# Editing an antibody Fv against an acyl carrier protein

The binder covered a largely helical surface of the acyl carrier protein from Burkholderia ubonensis, where valine and aromatic side chains lay among acidic ones. All structures and binding effects described here were computed, and none was measured.

Target sequence (possibly one domain of the protein): MVATLVRDLLVRFLKIDAGAVSDERPFFDLGMDSVSAVEFSDQLDACFALDLHVDTIFDYPSVASLTGYLLERLAAARAPHEPAGAAGQADAALPIDELSALLRQEMGDD

Starting Fv: VH: EVQLVESGGGLVQPGGSLRLSCAASGFSIRIGQIHWVRQAPGKGLEWVGWIYVPDGITDYADSVKGRFTISADTSKNTAYLQMNSLRAEDTAVYYCARGALSLSYWGQGTLVTVSS VL: DIQMTQSPSSLSASVGDRVTITCRASQDIHKLLAWYQQKPGKAPKLLIYSASKLESGVPSRFSGSGSGTDFTLTISSLQPEDFATYYCQQGLDSKLTFGQGTKVEIK

Residues were numbered sequentially along each chain, without an antibody numbering scheme. At the start, the heavy chain covered target D55, F58, D59 and Y60, while the light chain covered target S34, V35, V38, D42, H53 and V54. Each round edited the current lead and was compared with it.

## Round 1: heavy-chain G99->M

The heavy-chain G99->M variant was predicted to lose much of its affinity. The CDR-H3 glycine had only grazed target D55, and with methionine there, no reliable bound arrangement emerged. The site may have lacked room for a long side chain, or the loop may have needed a backbone shape that glycine adopts most easily. The starting design remained the current lead.

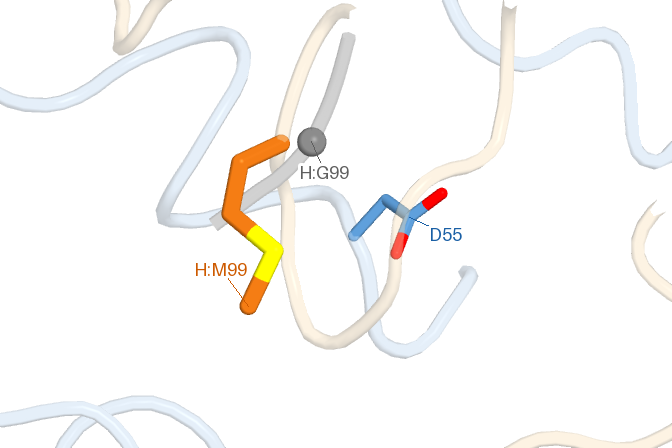
Heavy-chain G99->M is shown near target D55, with the old side chain in gray, the new one in orange and target residues in blue. The close-ups each come from a single predicted structure, whose polar contacts are dashed; the description keeps to bonds found in a majority of the models.

## Round 2: heavy-chain G99->S

Predicted affinity following heavy-chain G99->S turned out far lower. Serine is small and could in principle hydrogen-bond to target D55, yet the binder again could not be placed with confidence. Since a small polar residue fared like a large nonpolar one, CDR-H3 probably depended on having no side chain here. Glycine was retained.

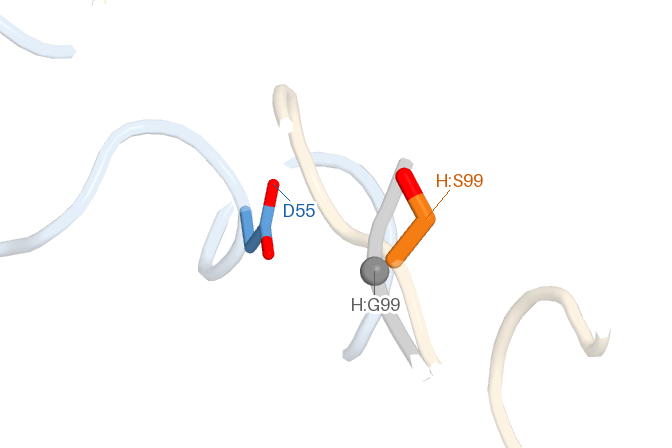
Heavy-chain G99->S is shown near target D55, with the variant superimposed on the earlier design's pose.

## Round 3: heavy-chain Y52->R and R98->K

With heavy-chain Y52->R and R98->K, modelled binding got better. In CDR-H2, the tyrosine had brushed target F58 and P61, whereas the arginine brushed target F28. In CDR-H3, lysine preserved the salt bridge that arginine had made with target D59. The added positive charge may have suited this acidic target, but the contacts changed little and neither edit could be credited alone. The variant became the current lead.

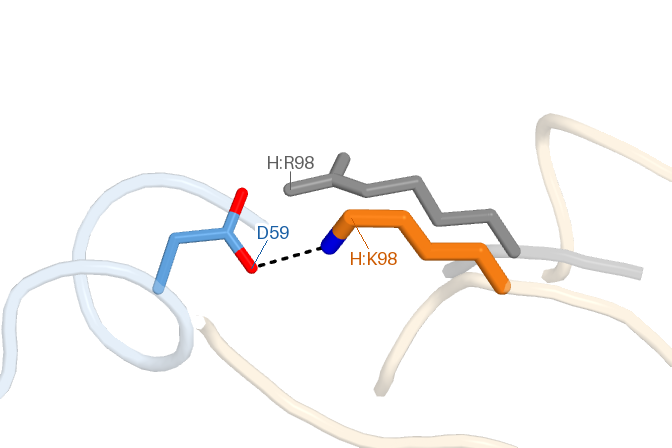
Heavy-chain R98->K is shown with target D59.

## Round 4: light-chain K53->Y

The light-chain K53->Y variant was predicted to bind far worse. The CDR-L2 lysine had formed a salt bridge with target D42, and the tyrosine variant yielded no dependable pose. A neutral aromatic ring cannot balance a carboxylate's charge, so the loss of that pairing was a likely cause. The edit was discarded.

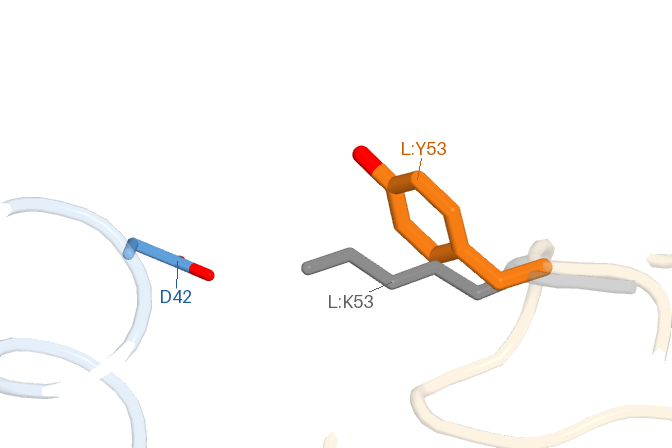
Light-chain K53->Y is shown with target D42, with the variant superimposed on the earlier design's pose.

## Round 5: heavy-chain G32->S and light-chain Y49->R

The variant with heavy-chain G32->S and light-chain Y49->R behaved as a severely compromised binder in the predictions. The CDR-H1 glycine had lain lightly against target F58 and D59, and serine kept only the D59 contact. The light-chain framework tyrosine had rested on target H53 and V54. Arginine stayed against H53 and hydrogen-bonded to it but left V54. The new bond may have been a poor trade for aromatic cover over a valine, although the serine could also have been responsible. Neither edit was kept.

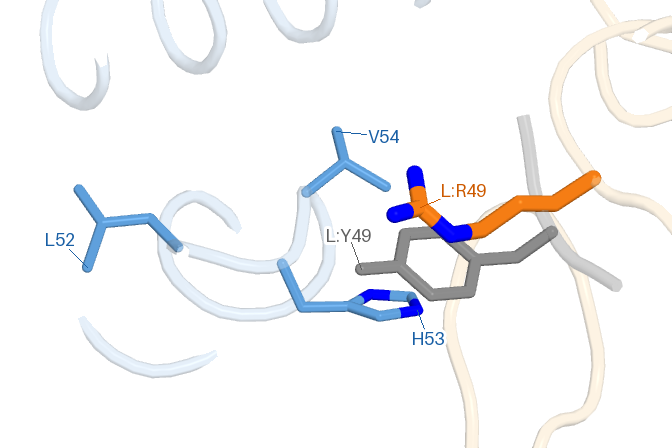
Light-chain Y49->R is shown with target L52, H53 and V54.

## Round 6: heavy-chain R52->L and light-chain L92->R

The variant carrying heavy-chain R52->L and light-chain L92->R was expected to lose affinity. Leucine in CDR-H2 gave up the arginine's faint contact with target F28 and found no lasting replacement. In CDR-L3, the new arginine preserved the backbone hydrogen bond to target S34 and added packing against V35. That extra contact did not bring a net gain, and the effects of the edits could not be separated. The current lead stood.

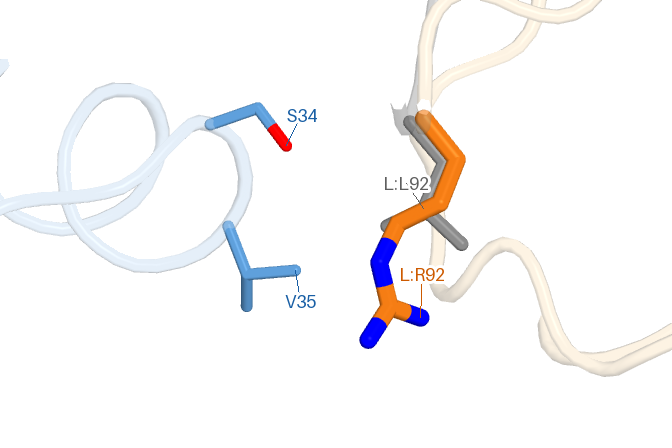
Light-chain L92->R is shown with target S34 and V35.

## Round 7: heavy-chain R52->V

Computed affinity following heavy-chain R52->V was lower. Like leucine, valine made no persistent contact with the target, and the backbone hydrogen bond from light-chain L92 to target S34 also disappeared. Arginine's reach or charge therefore seemed to matter more than its marginal contact with target F28 suggested, perhaps by steadying the overall pose. Arginine was retained.

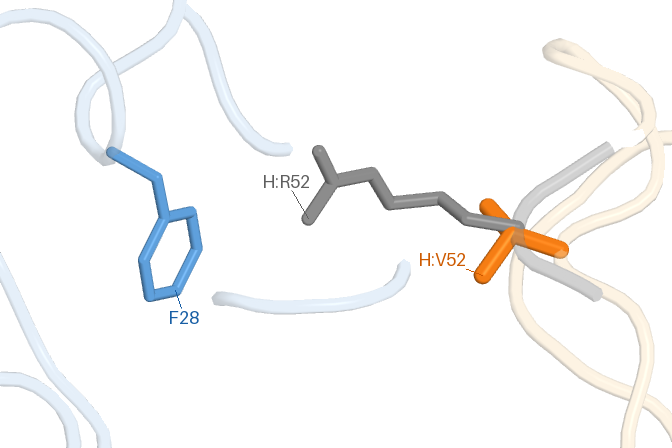
Heavy-chain R52->V is shown with target F28.

## Round 8: heavy-chain L101->R and light-chain H30->L

When heavy-chain L101->R was combined with light-chain H30->L, predicted binding got far worse. The CDR-H3 leucine had nestled against target V54 and F58 while its backbone hydrogen-bonded to D55, and the CDR-L1 histidine had leaned on target V35. The variant had no trustworthy binding mode. Placing a charge on the hydrophobic patch was a plausible cause, but the light-chain edit could not be excluded. Both were dropped.

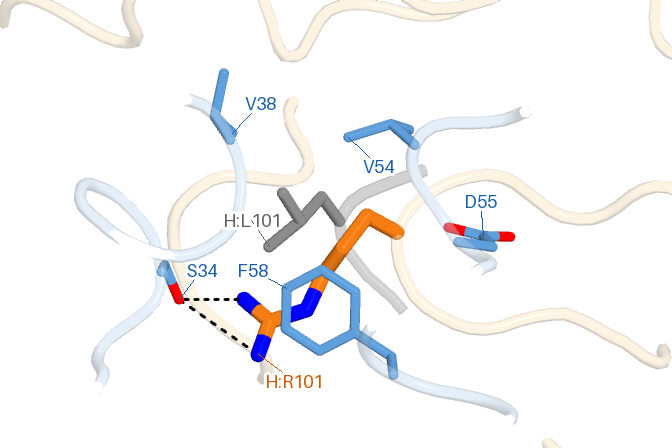
Heavy-chain L101->R is shown with target S34, V38, V54, D55 and F58.

## Round 9: heavy-chain I31->L and G32->Y

The variant with heavy-chain I31->L and G32->Y bound far worse in the model. In CDR-H1, the isoleucine had sat against target D59 and Y60, with the glycine just touching F58 and D59. After the edits, the complex could not be modelled with confidence. Both variants that replaced this glycine did badly, consistent with a tight space or a backbone constraint, but each carried another edit. The current lead was unchanged.

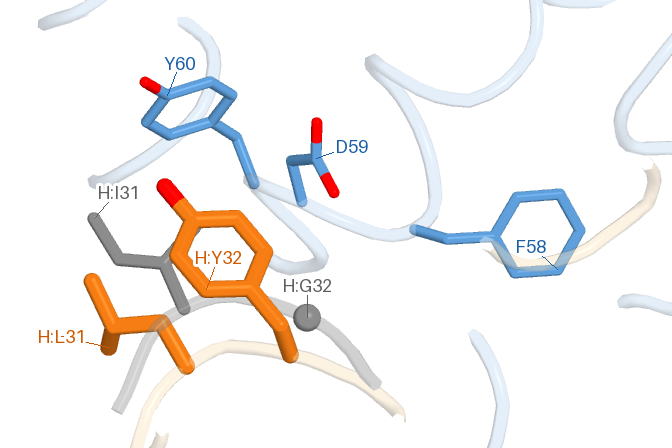
Heavy-chain I31->L and G32->Y are shown with target F58, D59 and Y60.

## Round 10: heavy-chain K98->Y and light-chain G91->R

The variant with heavy-chain K98->Y and light-chain G91->R was predicted to be a much weaker binder. Tyrosine removed the CDR-H3 charge that had paired with target D59, while arginine replaced a CDR-L3 glycine that had skimmed target S34. No convincing pose was obtained. Either the lost salt bridge or the added bulk could have accounted for this, and neither edit was carried forward.

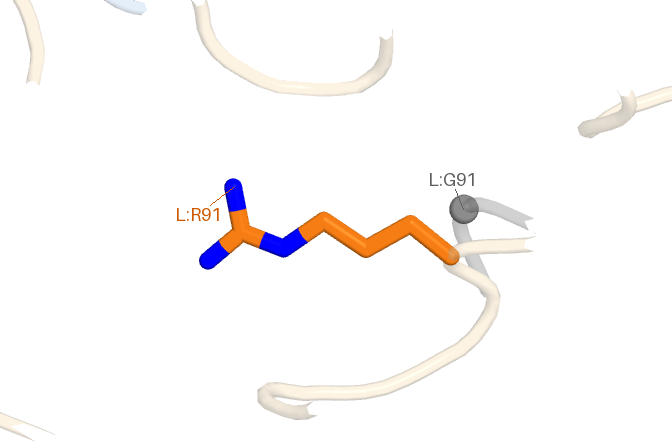
Light-chain G91->R is shown with the variant superimposed on the earlier design's pose, with no target residue near enough to be drawn.

## Round 11: heavy-chain A100->R and light-chain S50->I

The variant with heavy-chain A100->R and light-chain S50->I was expected to keep about the affinity of the current lead. In CDR-H3, arginine retained the alanine's backbone hydrogen bond to target D55 and its packing on F58, and added a hydrogen bond to S34. In CDR-L2, isoleucine pressed against target V54, which serine had only grazed.

Elsewhere, light-chain L32 lost its contact with target V35, and light-chain Y49 and E55 lost theirs with target H53. The gains and losses appeared to cancel, and the edits were not adopted.

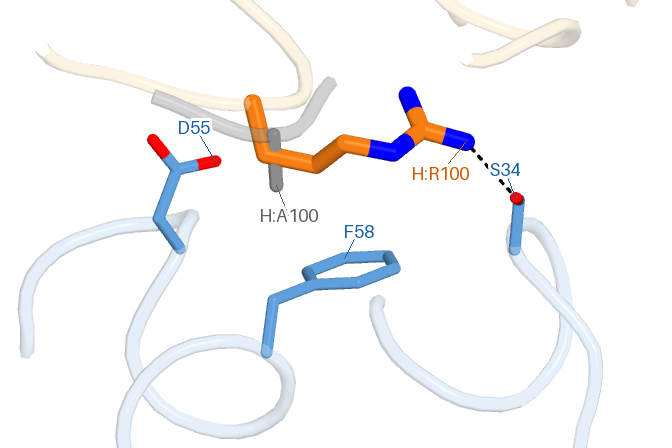
Heavy-chain A100->R is shown with target S34, D55 and F58.

## Round 12: light-chain L32->I

Predicted affinity following light-chain L32->I turned out higher. This CDR-L1 residue lay against target S34, V35 and V38 both before and after the edit, so the contacts did not explain the gain. Isoleucine is similarly hydrophobic but branches closer to the backbone, which may have fitted the valines more snugly. The variant became the current lead.

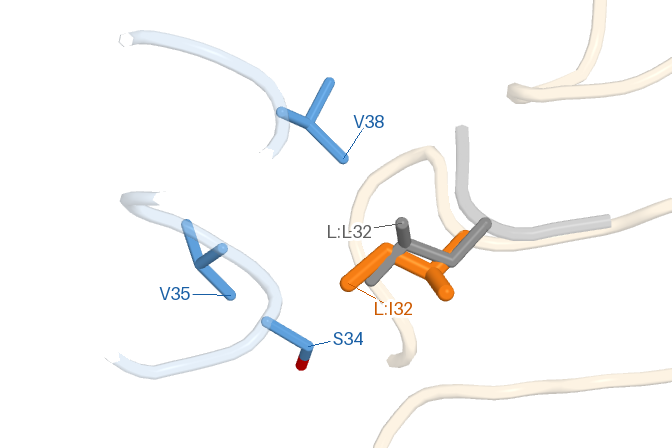
Light-chain L32->I is shown with target S34, V35 and V38.

## Round 13: heavy-chain I57->V and light-chain S50->T

With heavy-chain I57->V and light-chain S50->T, computed binding improved. The CDR-H2 position had no sustained target contact with either residue. In CDR-L2, serine had been in marginal contact with target V38 and V54, whereas threonine settled firmly against V38. Its extra methyl group offered a reasonable explanation, although an indirect effect of the heavy-chain edit remained possible. Both edits entered the current lead.

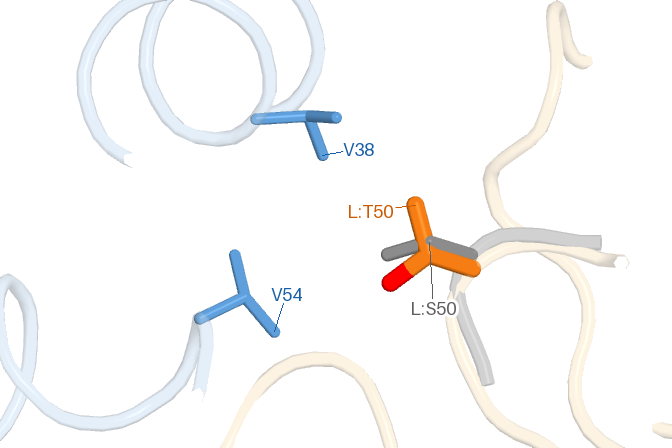
Light-chain S50->T is shown with target V38 and V54.

## Round 14: heavy-chain K98->N and S104->K

The variant with heavy-chain K98->N and S104->K was predicted to bind worse. Asparagine lost the salt bridge to target D59, and the new lysine, also in CDR-H3, lost the serine's slight contacts with target H53 and D55. Heavy-chain L101 gained a backbone hydrogen bond to target D55, which apparently did not compensate. Net charge was unchanged, suggesting that the placement of the positive charge mattered. The edits were discarded.

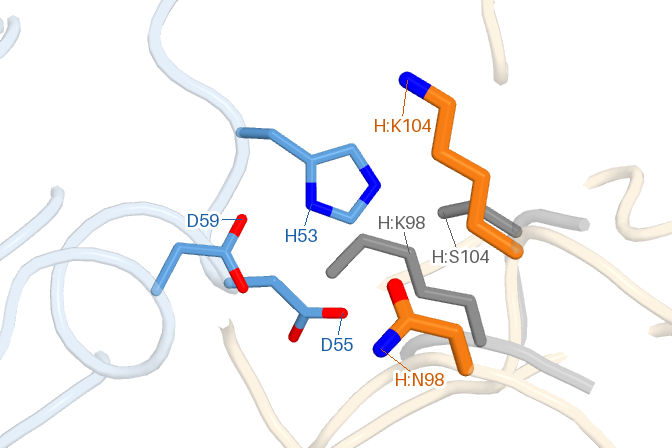
Heavy-chain K98->N and S104->K are shown with target H53, D55 and D59.

## Round 15: heavy-chain S102->L and light-chain G91->F

The variant with heavy-chain S102->L and light-chain G91->F behaved as a much poorer binder in the predictions. The CDR-H3 serine had only brushed target H53 and D55, whereas leucine packed against H53 and V54 and formed a backbone hydrogen bond to D55. Phenylalanine turned the CDR-L3 glycine's faint contact with target S34 into a backbone hydrogen bond, and the heavy-chain L101 backbone also bonded to target D55.

However, packing was lost between heavy-chain I31 and target D59, heavy-chain L101 and target V54, and light-chain H30 and target V35. The larger side chains may have shifted the binder off its established contacts. Neither edit was kept.

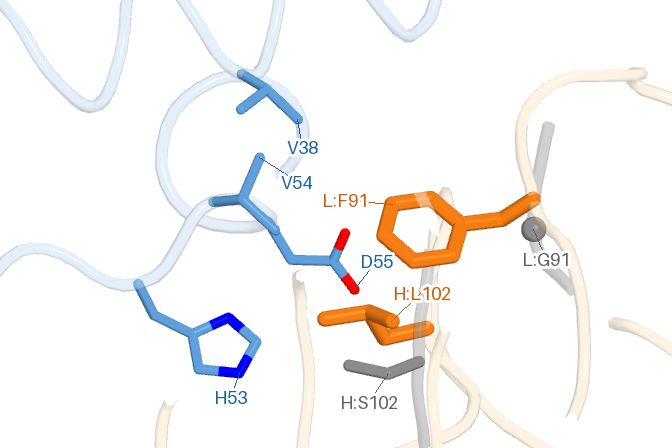
Heavy-chain S102->L and light-chain G91->F are shown with target V38, H53, V54 and D55.

## The final design

The best design was the round 13 variant, which carried heavy-chain Y52->R, I57->V and R98->K with light-chain L32->I and S50->T. It was predicted to bind far better than the starting design, and its interface was modelled with confidence.

Final Fv: VH: EVQLVESGGGLVQPGGSLRLSCAASGFSIRIGQIHWVRQAPGKGLEWVGWIRVPDGVTDYADSVKGRFTISADTSKNTAYLQMNSLRAEDTAVYYCAKGALSLSYWGQGTLVTVSS VL: DIQMTQSPSSLSASVGDRVTITCRASQDIHKILAWYQQKPGKAPKLLIYTASKLESGVPSRFSGSGSGTDFTLTISSLQPEDFATYYCQQGLDSKLTFGQGTKVEIK

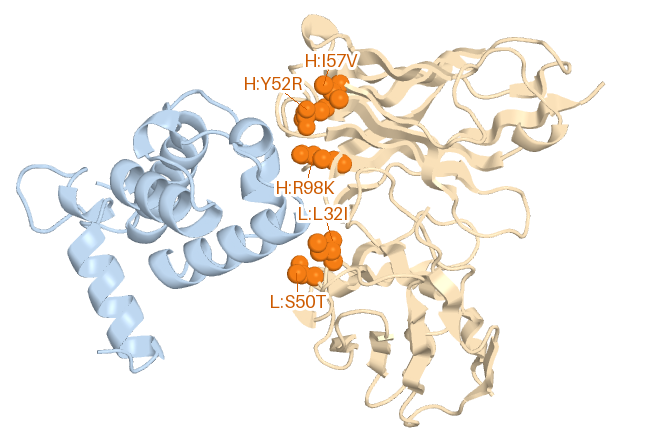
The whole final complex is shown with the target in pale blue, the binder in pale orange and the side chains that differ from the start as orange spheres.

## What the predictions favored for this target

The predictions favored positive charges placed against specific acidic residues: heavy-chain K98 at target D59, and light-chain K53 at target D42, which light-chain K31 also engaged in the final model. Arginine at heavy-chain position 52 was preferred to valine despite little direct contact.

The hydrophobic surface was best served by closely fitting side chains. Heavy-chain L101 covered target V54 and F58, heavy-chain I31 met target D59 and Y60, and light-chain Y49 covered target H53 and V54. Light-chain H30, I32 and T50 together covered target V35 and V38, with isoleucine preferred to leucine at position 32. Hydrogen bonds completed the interface, from the heavy-chain A100 backbone to target D55, the light-chain L92 backbone to target S34, and light-chain E55 to target H53.

The predictions disfavored removing the charges that faced target D42 and D59, and replacing heavy-chain G99 even with serine. Heavy-chain G32 and light-chain G91 also seemed best left as glycine, and heavy-chain L101 and light-chain Y49 best left uncharged, though that evidence came only from paired edits. Overall, the predictions favored small adjustments of shape over bulky substitutions that gained new contacts at the cost of existing ones.